Researcher: A protein surface that mixes greasy side chains, charges and exposed backbone is a demanding site, because a binder has to cover the hydrocarbon while replacing the water it strips from polar groups. Here that surface belongs to a bacterial polymerase nucleotidyl transferase domain-containing protein, and the binder is a nanobody.

Target: MDIEIYLKEAVRRIIEKFNPEKIILFGSYAYGQPTADSDMDLMVIMNTEEKPHKRAVPLRKALKGIGIPKDIIVKTPEEFDRFKNIVGTVIYPAAHKGKVLYERR

Starting nanobody: EVQLVESGGGLVQPGGSLTLSCAASGFTVDFYIMAWYRQAPGKKRELVAAIGLFGATNYMDSVKGRFTISRDNAKNSVYLQMNSLRAEDTAVYYCARLDIVRPGALSWGQGTLVTVSS

In silico complex, binder last:
Amino acid sequence: MDIEIYLKEAVRRIIEKFNPEKIILFGSYAYGQPTADSDMDLMVIMNTEEKPHKRAVPLRKALKGIGIPKDIIVKTPEEFDRFKNIVGTVIYPAAHKGKVLYERR
Amino acid sequence: EVQLVESGGGLVQPGGSLTLSCAASGFTVDFYIMAWYRQAPGKKRELVAAIGLFGATNYMDSVKGRFTISRDNAKNSVYLQMNSLRAEDTAVYYCARLDIVRPGALSWGQGTLVTVSS
Repeated sequence: MDIEIYLKEAVRRIIEKFNPEKIILFGSYAYGQPTADSDMDLMVIMNTEEKPHKRAVPLRKALKGIGIPKDIIVKTPEEFDRFKNIVGTVIYPAAHKGKVLYERR
Repeated sequence: EVQLVESGGGLVQPGGSLTLSCAASGFTVDFYIMAWYRQAPGKKRELVAAIGLFGATNYMDSVKGRFTISRDNAKNSVYLQMNSLRAEDTAVYYCARLDIVRPGALSWGQGTLVTVSS
């Protein structure tokens, strides 16, 4: 399976609609041993006024039809910076082992 | 601060070999697409070689089979092994950090001059 094709399309859709600061691939596709059941785990760093549990909803909708399981986590730049060095958070492995798919200039 | 520092350029005879190095700081080379570009006098900067997030490599047609891009995560460095050099390979070579979507670079090094001449 060519994960890069799915990643490129997902990133393109997210940039067009949400104008994020950064998109990071984490989890098994970034630093593990992915299986057929593995999720494409994406952390999207963007400004948002939404409550944490609602943030990913519009992103999942925008990615509908991409033929791979997806798990989307949205963090603000402030949250990412605050927690990137704190072991035990989901942000820590994304910041230290993730693959950077997109970074705003 | 993100920095890319190229080294290894110089004067070499046609048919010779050089290894270019790109030492990175402020980021981890394994987390980004990394590439070498070159710019000959009076020409636009052109992509020479790239190494993707998962290790796949791509080369411009004229260097295929002669040049090899590689990455050393322990040294946080990227290399370009250049064999069977030709006069047409004379250029300033630049290390670049890319993202998956855009063909342009997020960061550039300052470049290293390669001159292929008798």

Modeller: Every structure and outcome we discuss is a computed prediction rather than a measurement. Numbering runs sequentially along each chain, with no antibody scheme. Each mutant is compared with the incumbent, the best design so far.

Researcher: What happens with D30R in CDR1 and D99M in CDR3, which remove two acidic side chains?

Modeller: The starting nanobody has no reliable placement on the target, so neither aspartate has assignable partners. The pair is disfavored by the calculation. The mutant is also unplaced, leaving no contacts to explain why.

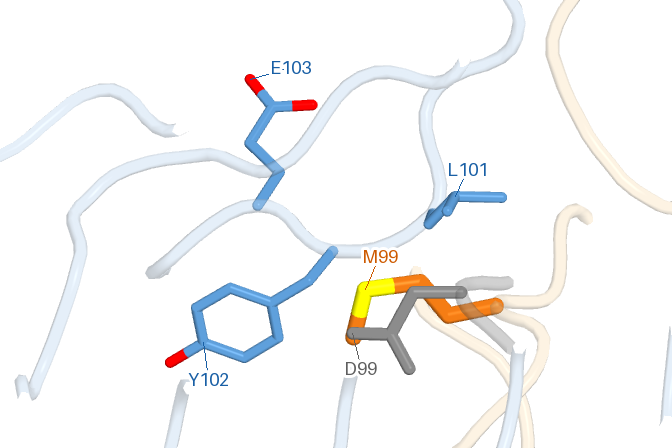
The D99M swap is shown with target Leu101, Tyr102 and Glu103, with the old side chain gray, the new one orange and target residues blue. In every panel, a dashed line is a polar contact in that particular model; only those that persist from model to model count as bonds in the text.

Researcher: And Y32E, replacing a CDR1 aromatic ring with an acid?

Modeller: The partners of binder Tyr32 are likewise unknown. This is a predicted loss, and with the binding mode still unsettled, I cannot give a structural reason.

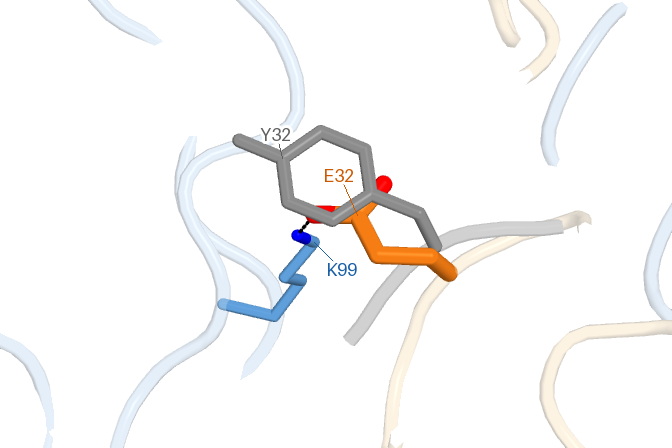
The Y32E swap appears with target Lys99, with the old binder laid onto the new pose.

Researcher: How about I100K, putting a positive charge in CDR3?

Modeller: Binder Ile100 has no dependable contacts in the starting design. The calculation disfavors lysine. It trades a branched hydrocarbon for a flexible, charged chain, but the placement is too uncertain to say whether that is the cause.

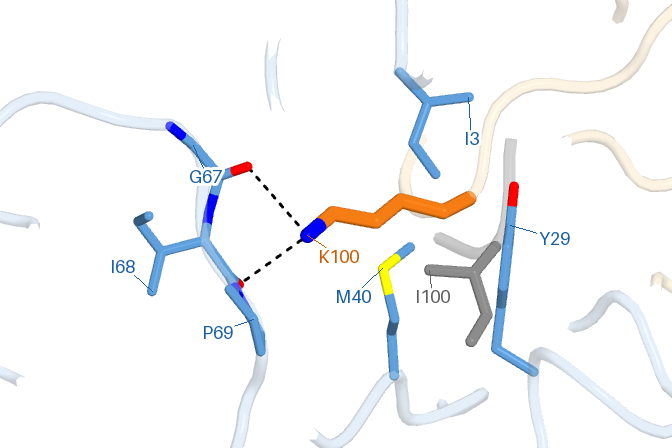
The I100K swap is drawn with target residues including Ile3, Tyr29 and Met40, with the old binder laid onto the new pose.

Researcher: What does F31R do in CDR1?

Modeller: Binder Phe31 has no defined partners either. The swap brings a large predicted gain and becomes the incumbent. The nanobody now has a confident placement, in which its Arg31 donates hydrogen bonds to the backbone of target Ala94, Ala95 and Gly98 and rests against His96. Its main chain also bonds with that of target Val100. Carbonyls at the end of a helix often lack partners, and arginine probably satisfies them as phenylalanine cannot.

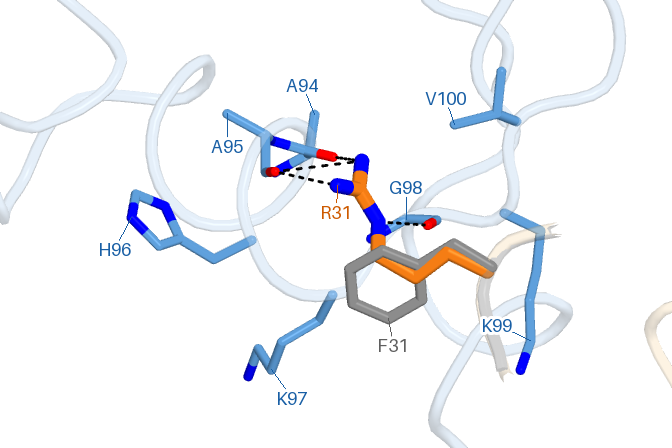
The F31R swap is shown with the target stretch from Ala94 to Val100.

Researcher: On that background, what about L53F in CDR2 with L106D in CDR3?

Modeller: Binder Leu53 lies against target Lys99, and binder Leu106 against target Glu103 and Arg105. Together the swaps give a predicted loss. Phe53 reaches target Lys99, Val100 and Leu101, but Asp106 holds no consistent contact. Binder Phe54 also loses its packing with target Leu7, as does binder Arg102 with target Arg105. The aspartate may release that end of CDR3, or the larger ring may displace its neighbor; the pair does not separate these effects.

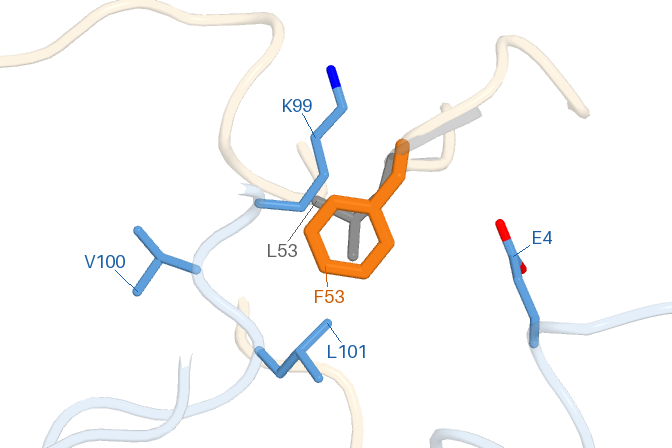
The L53F swap is shown with target Glu4, Lys99, Val100 and Leu101.

Researcher: And a smaller side chain there, L53V alone?

Modeller: This trims the leucine that touches target Lys99, and it is disfavored by the calculation. Valine still touches that lysine, and binder Asp30 even gains a salt bridge to it, so the contacts do not account for the result.

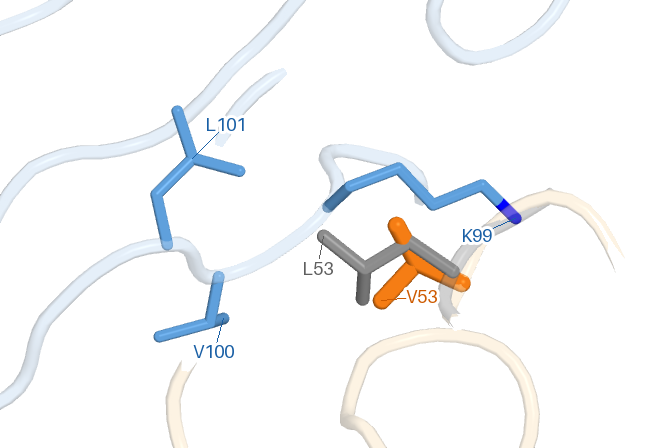
The L53V swap is drawn with target Lys99, Val100 and Leu101.

Researcher: What comes of combining R31N with I100L?

Modeller: Binder Arg31 holds the helix end I described. Binder Ile100 sits against target Leu7, Lys8, Val11 and Leu101, and shares a backbone hydrogen bond with Leu101. The calculation favors this mutant, and both swaps are carried forward.

Asn31 keeps the hydrogen bonds to the backbone of target Ala95 and Val100. Leu100 keeps its backbone bond and most of the packing, touching target Glu4 in place of Val11. Elsewhere, binder Asp30 gains a salt bridge with target Lys99, and binder Asp99 a hydrogen bond to the backbone of target Glu103. Both loops may seat better, though neither swap can take the credit alone.

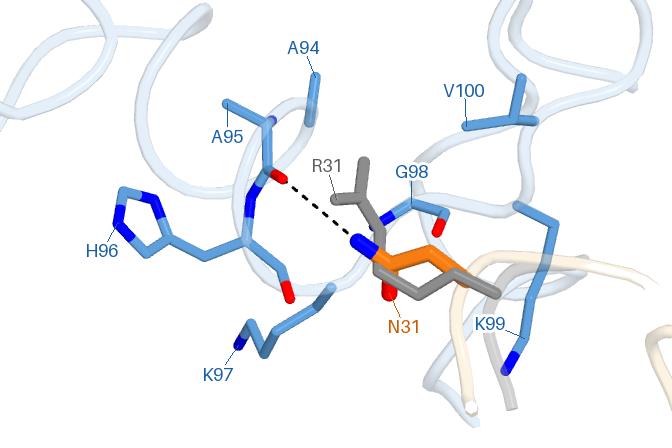
The R31N swap appears with target residues Ala94 through Val100.

Researcher: Suppose CDR3 takes a ring, with G104Y?

Modeller: Binder Gly104 only grazes target Arg105. The prediction is essentially unchanged, so the incumbent keeps glycine. Tyrosine finds no lasting partner, which may explain its small effect. A close approach between like charges, binder Arg102 and target Arg105, disappears without a net benefit.

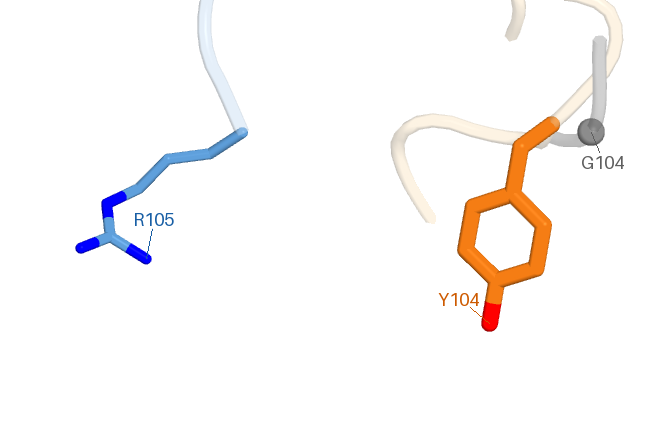
The G104Y swap is shown with target Arg105.

Researcher: How does L53V fare now that Asn31 and Leu100 are present?

Modeller: Binder Leu53 still leans on target Lys99. Here the predicted loss is large. Valine again retains that contact, so the size of the effect is unexplained. Since it is disfavored in both backgrounds, I infer that its shorter, beta-branched shape fits less well than leucine.

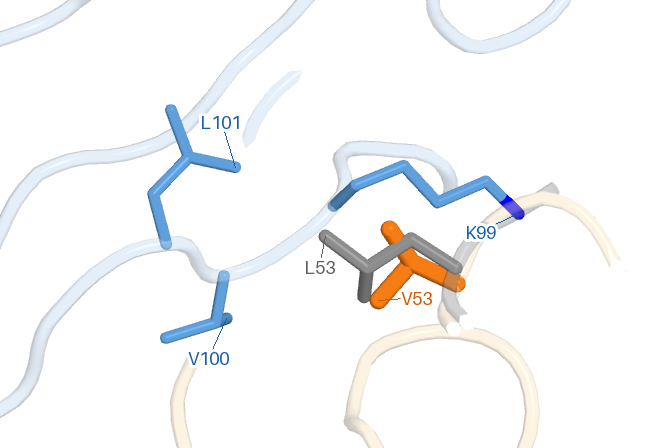
The L53V swap is shown beside target Lys99, Val100 and Leu101.

Researcher: What about D30T together with L100R?

Modeller: Binder Asp30 engages target Lys99 through a salt bridge and a backbone hydrogen bond. Binder Leu100 nestles among target Glu4, Leu7, Lys8 and Leu101. The mutant is strongly disfavored and no longer has a reliable placement. Threonine cannot keep the ion pair, and arginine would bring charge into a largely hydrophobic patch. Either could be responsible.

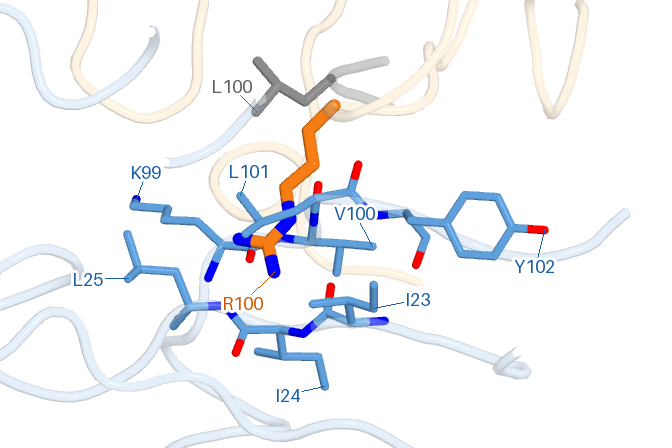
The L100R swap is drawn with target residues including Leu25, Val100 and Leu101, with the mutant laid onto the earlier design's pose.

Researcher: And Y32M on its own?

Modeller: Binder Tyr32 contacts target Val100 and Glu103 and hydrogen-bonds to the glutamate. Methionine gives a predicted loss. It preserves only the Val100 contact, and binder Asp99 also loses its bond to the backbone of target Glu103. New contacts from binder Asn31 to target His96 and Gly98 do not compensate. Tyrosine probably suits this spot because it offers both a packing surface and a hydroxyl.

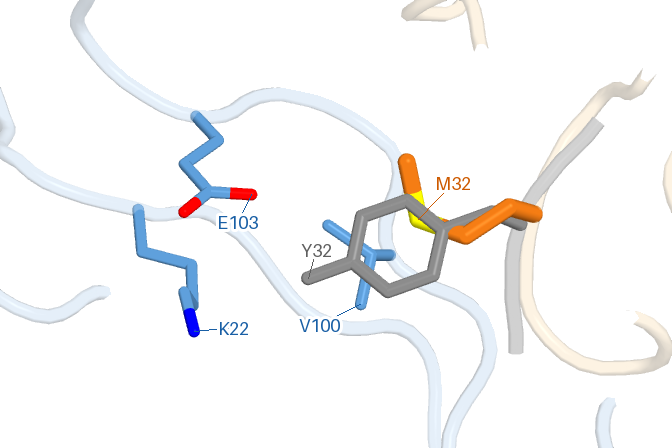
The Y32M swap appears with target Lys22, Val100 and Glu103.

Researcher: What if D99K is paired with L100I?

Modeller: Binder Asp99 lies along target Leu101 and Tyr102 and bonds to the backbone of Glu103, while binder Leu100 occupies the patch around target Leu7. The result is a large predicted loss, with no trustworthy binding mode. Isoleucine was compatible with a defined interface earlier, so I suspect the charge reversal, although this mutant does not isolate it.

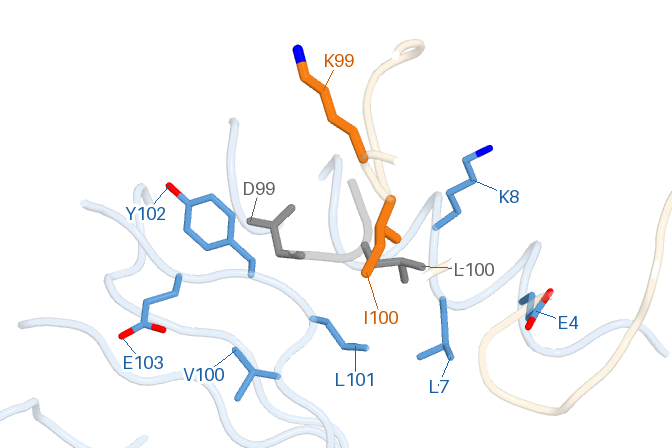
The L100I and D99K swaps are shown with target Glu4, Leu7, Lys8 and Val100 through Glu103.

Researcher: How do F54Y in CDR2 and R97K in CDR3 compare?

Modeller: Binder Phe54 covers target Ile3, Leu7 and Leu25, and binder Arg97 forms a salt bridge with target Glu103. The calculation disfavors the pair. Lys97 keeps the bridge, and binder Asn31 gains a bond to the backbone of target Gly98. Tyr54 still touches target Ile3 but leaves both leucines for Tyr29, bonding to its backbone. The hydroxyl may draw the ring off its hydrophobic seat, though the lysine could also contribute.

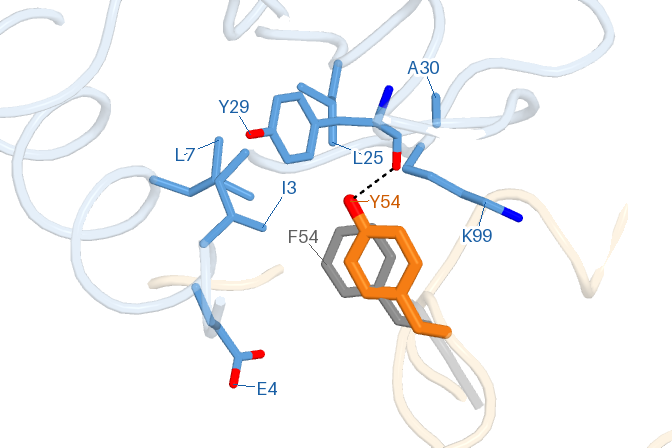
The F54Y swap is drawn with target residues including Ile3, Leu7, Leu25 and Tyr29.

Researcher: What does R102G do in CDR3?

Modeller: Binder Arg102 touches target Tyr102 and Arg105 and bonds to the backbone of Glu103, with its charge close to that of Arg105. Glycine is favored by the calculation and joins the incumbent. It only brushes target Arg105, but binder Asp99 now forms a salt bridge with that arginine. Binder Val101 also gains packing against target Lys8 and a backbone hydrogen bond with target Leu101. Relief of repulsion, together with glycine's flexibility, probably lets the loop settle along the target strand.

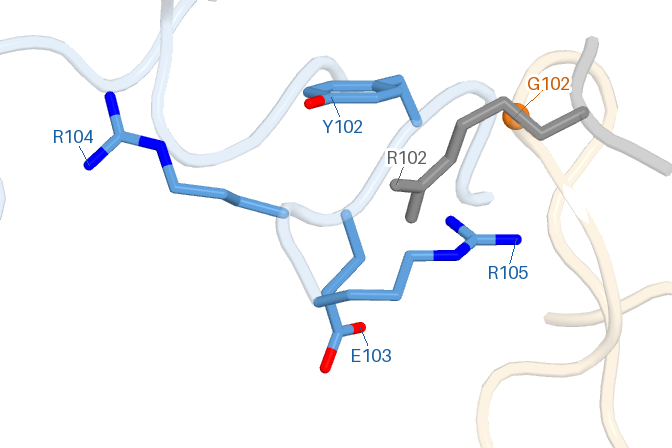
The R102G swap is shown with target Tyr102, Glu103, Arg104 and Arg105.

Researcher: And Y32Q combined with P103W?

Modeller: Binder Tyr32 touches target Val100 and bonds to Glu103. Binder Pro103 rests against target Arg105 and makes a backbone hydrogen bond to it. This mutant is strongly disfavored, and its placement becomes uncertain. Glutamine removes the aromatic surface, while tryptophan replaces a loop constraint with bulk, and either might unseat the nanobody.

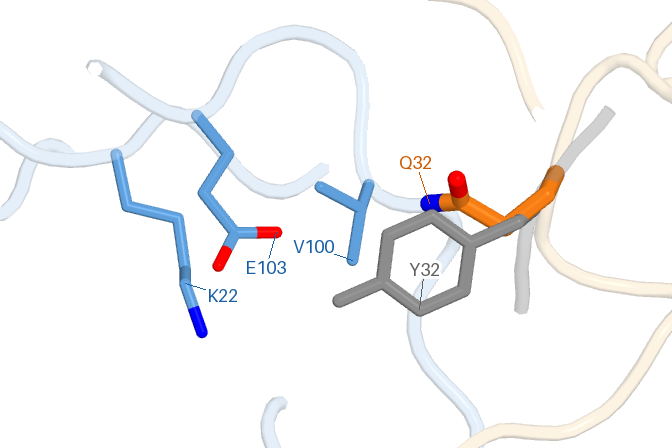
The Y32Q swap appears with target Lys22, Val100 and Glu103.

Researcher: What about D99S with L106R?

Modeller: Binder Asp99 now runs along target Val100, Leu101 and Tyr102, bonds to the backbone of Glu103 and pairs with Arg105. Binder Leu106 lies against target Glu103 and Arg105. A large predicted loss follows, with no dependable pose. Removing an acid and adding a base near target Arg105 plausibly turns attraction into repulsion, but each swap's share is unknown.

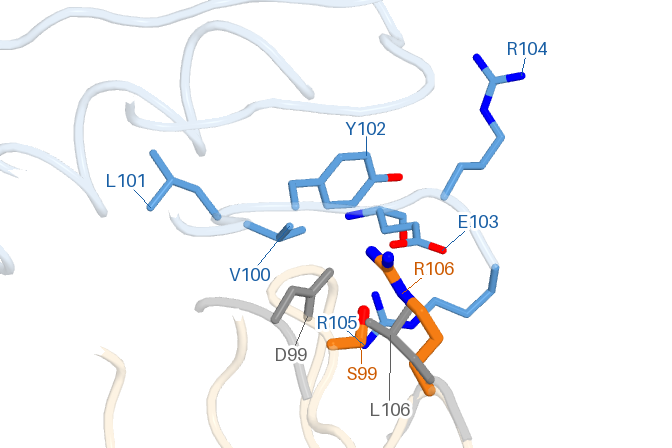
The D99S and L106R swaps are drawn with target Val100 through Arg105, with the mutant laid onto the earlier design's pose.

Researcher: Which design ranks highest overall?

Modeller: The one carrying F31N, I100L and R102G relative to the start. It shows a large predicted gain over that design, and its interface is modelled with confidence.

Best design: EVQLVESGGGLVQPGGSLTLSCAASGFTVDNYIMAWYRQAPGKKRELVAAIGLFGATNYMDSVKGRFTISRDNAKNSVYLQMNSLRAEDTAVYYCARLDLVGPGALSWGQGTLVTVSS

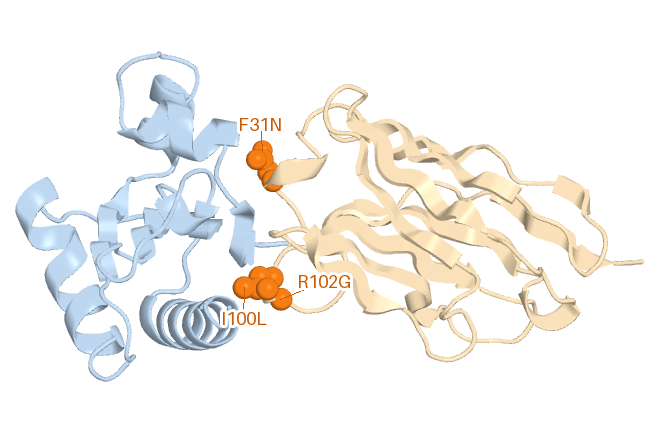
The whole final complex is shown with the target pale blue, the binder pale orange and the side chains that differ from the start as orange spheres.

Researcher: So what does this target want from a binder?

Modeller: The predictions favor backbone pairing with the target strand at Val100 and Leu101, through binder positions 31, 100 and 101. At 31 they favor a hydrogen-bond donor, asparagine or arginine, facing the nearby helix end. In the best model, binder Phe54, Leu100 and Val101 cover the hydrophobic surface around target Leu7, while binder Leu53 and Leu106 lie against long charged side chains. Complementary polar groups complete it: binder Asp30 meets target Lys99, binder Tyr32 and Arg97 meet target Glu103, and binder Asp99 meets target Arg105, helped by a compact turn through binder Gly102, Pro103 and Gly104.

Single swaps in the binder argue against phenylalanine at 31, glutamate or methionine at 32, valine at 53, lysine at 100 and arginine at 102. Paired swaps suggest, less firmly, keeping both aspartates and Pro103, and avoiding a hydroxyl at 54 or a charge at 106.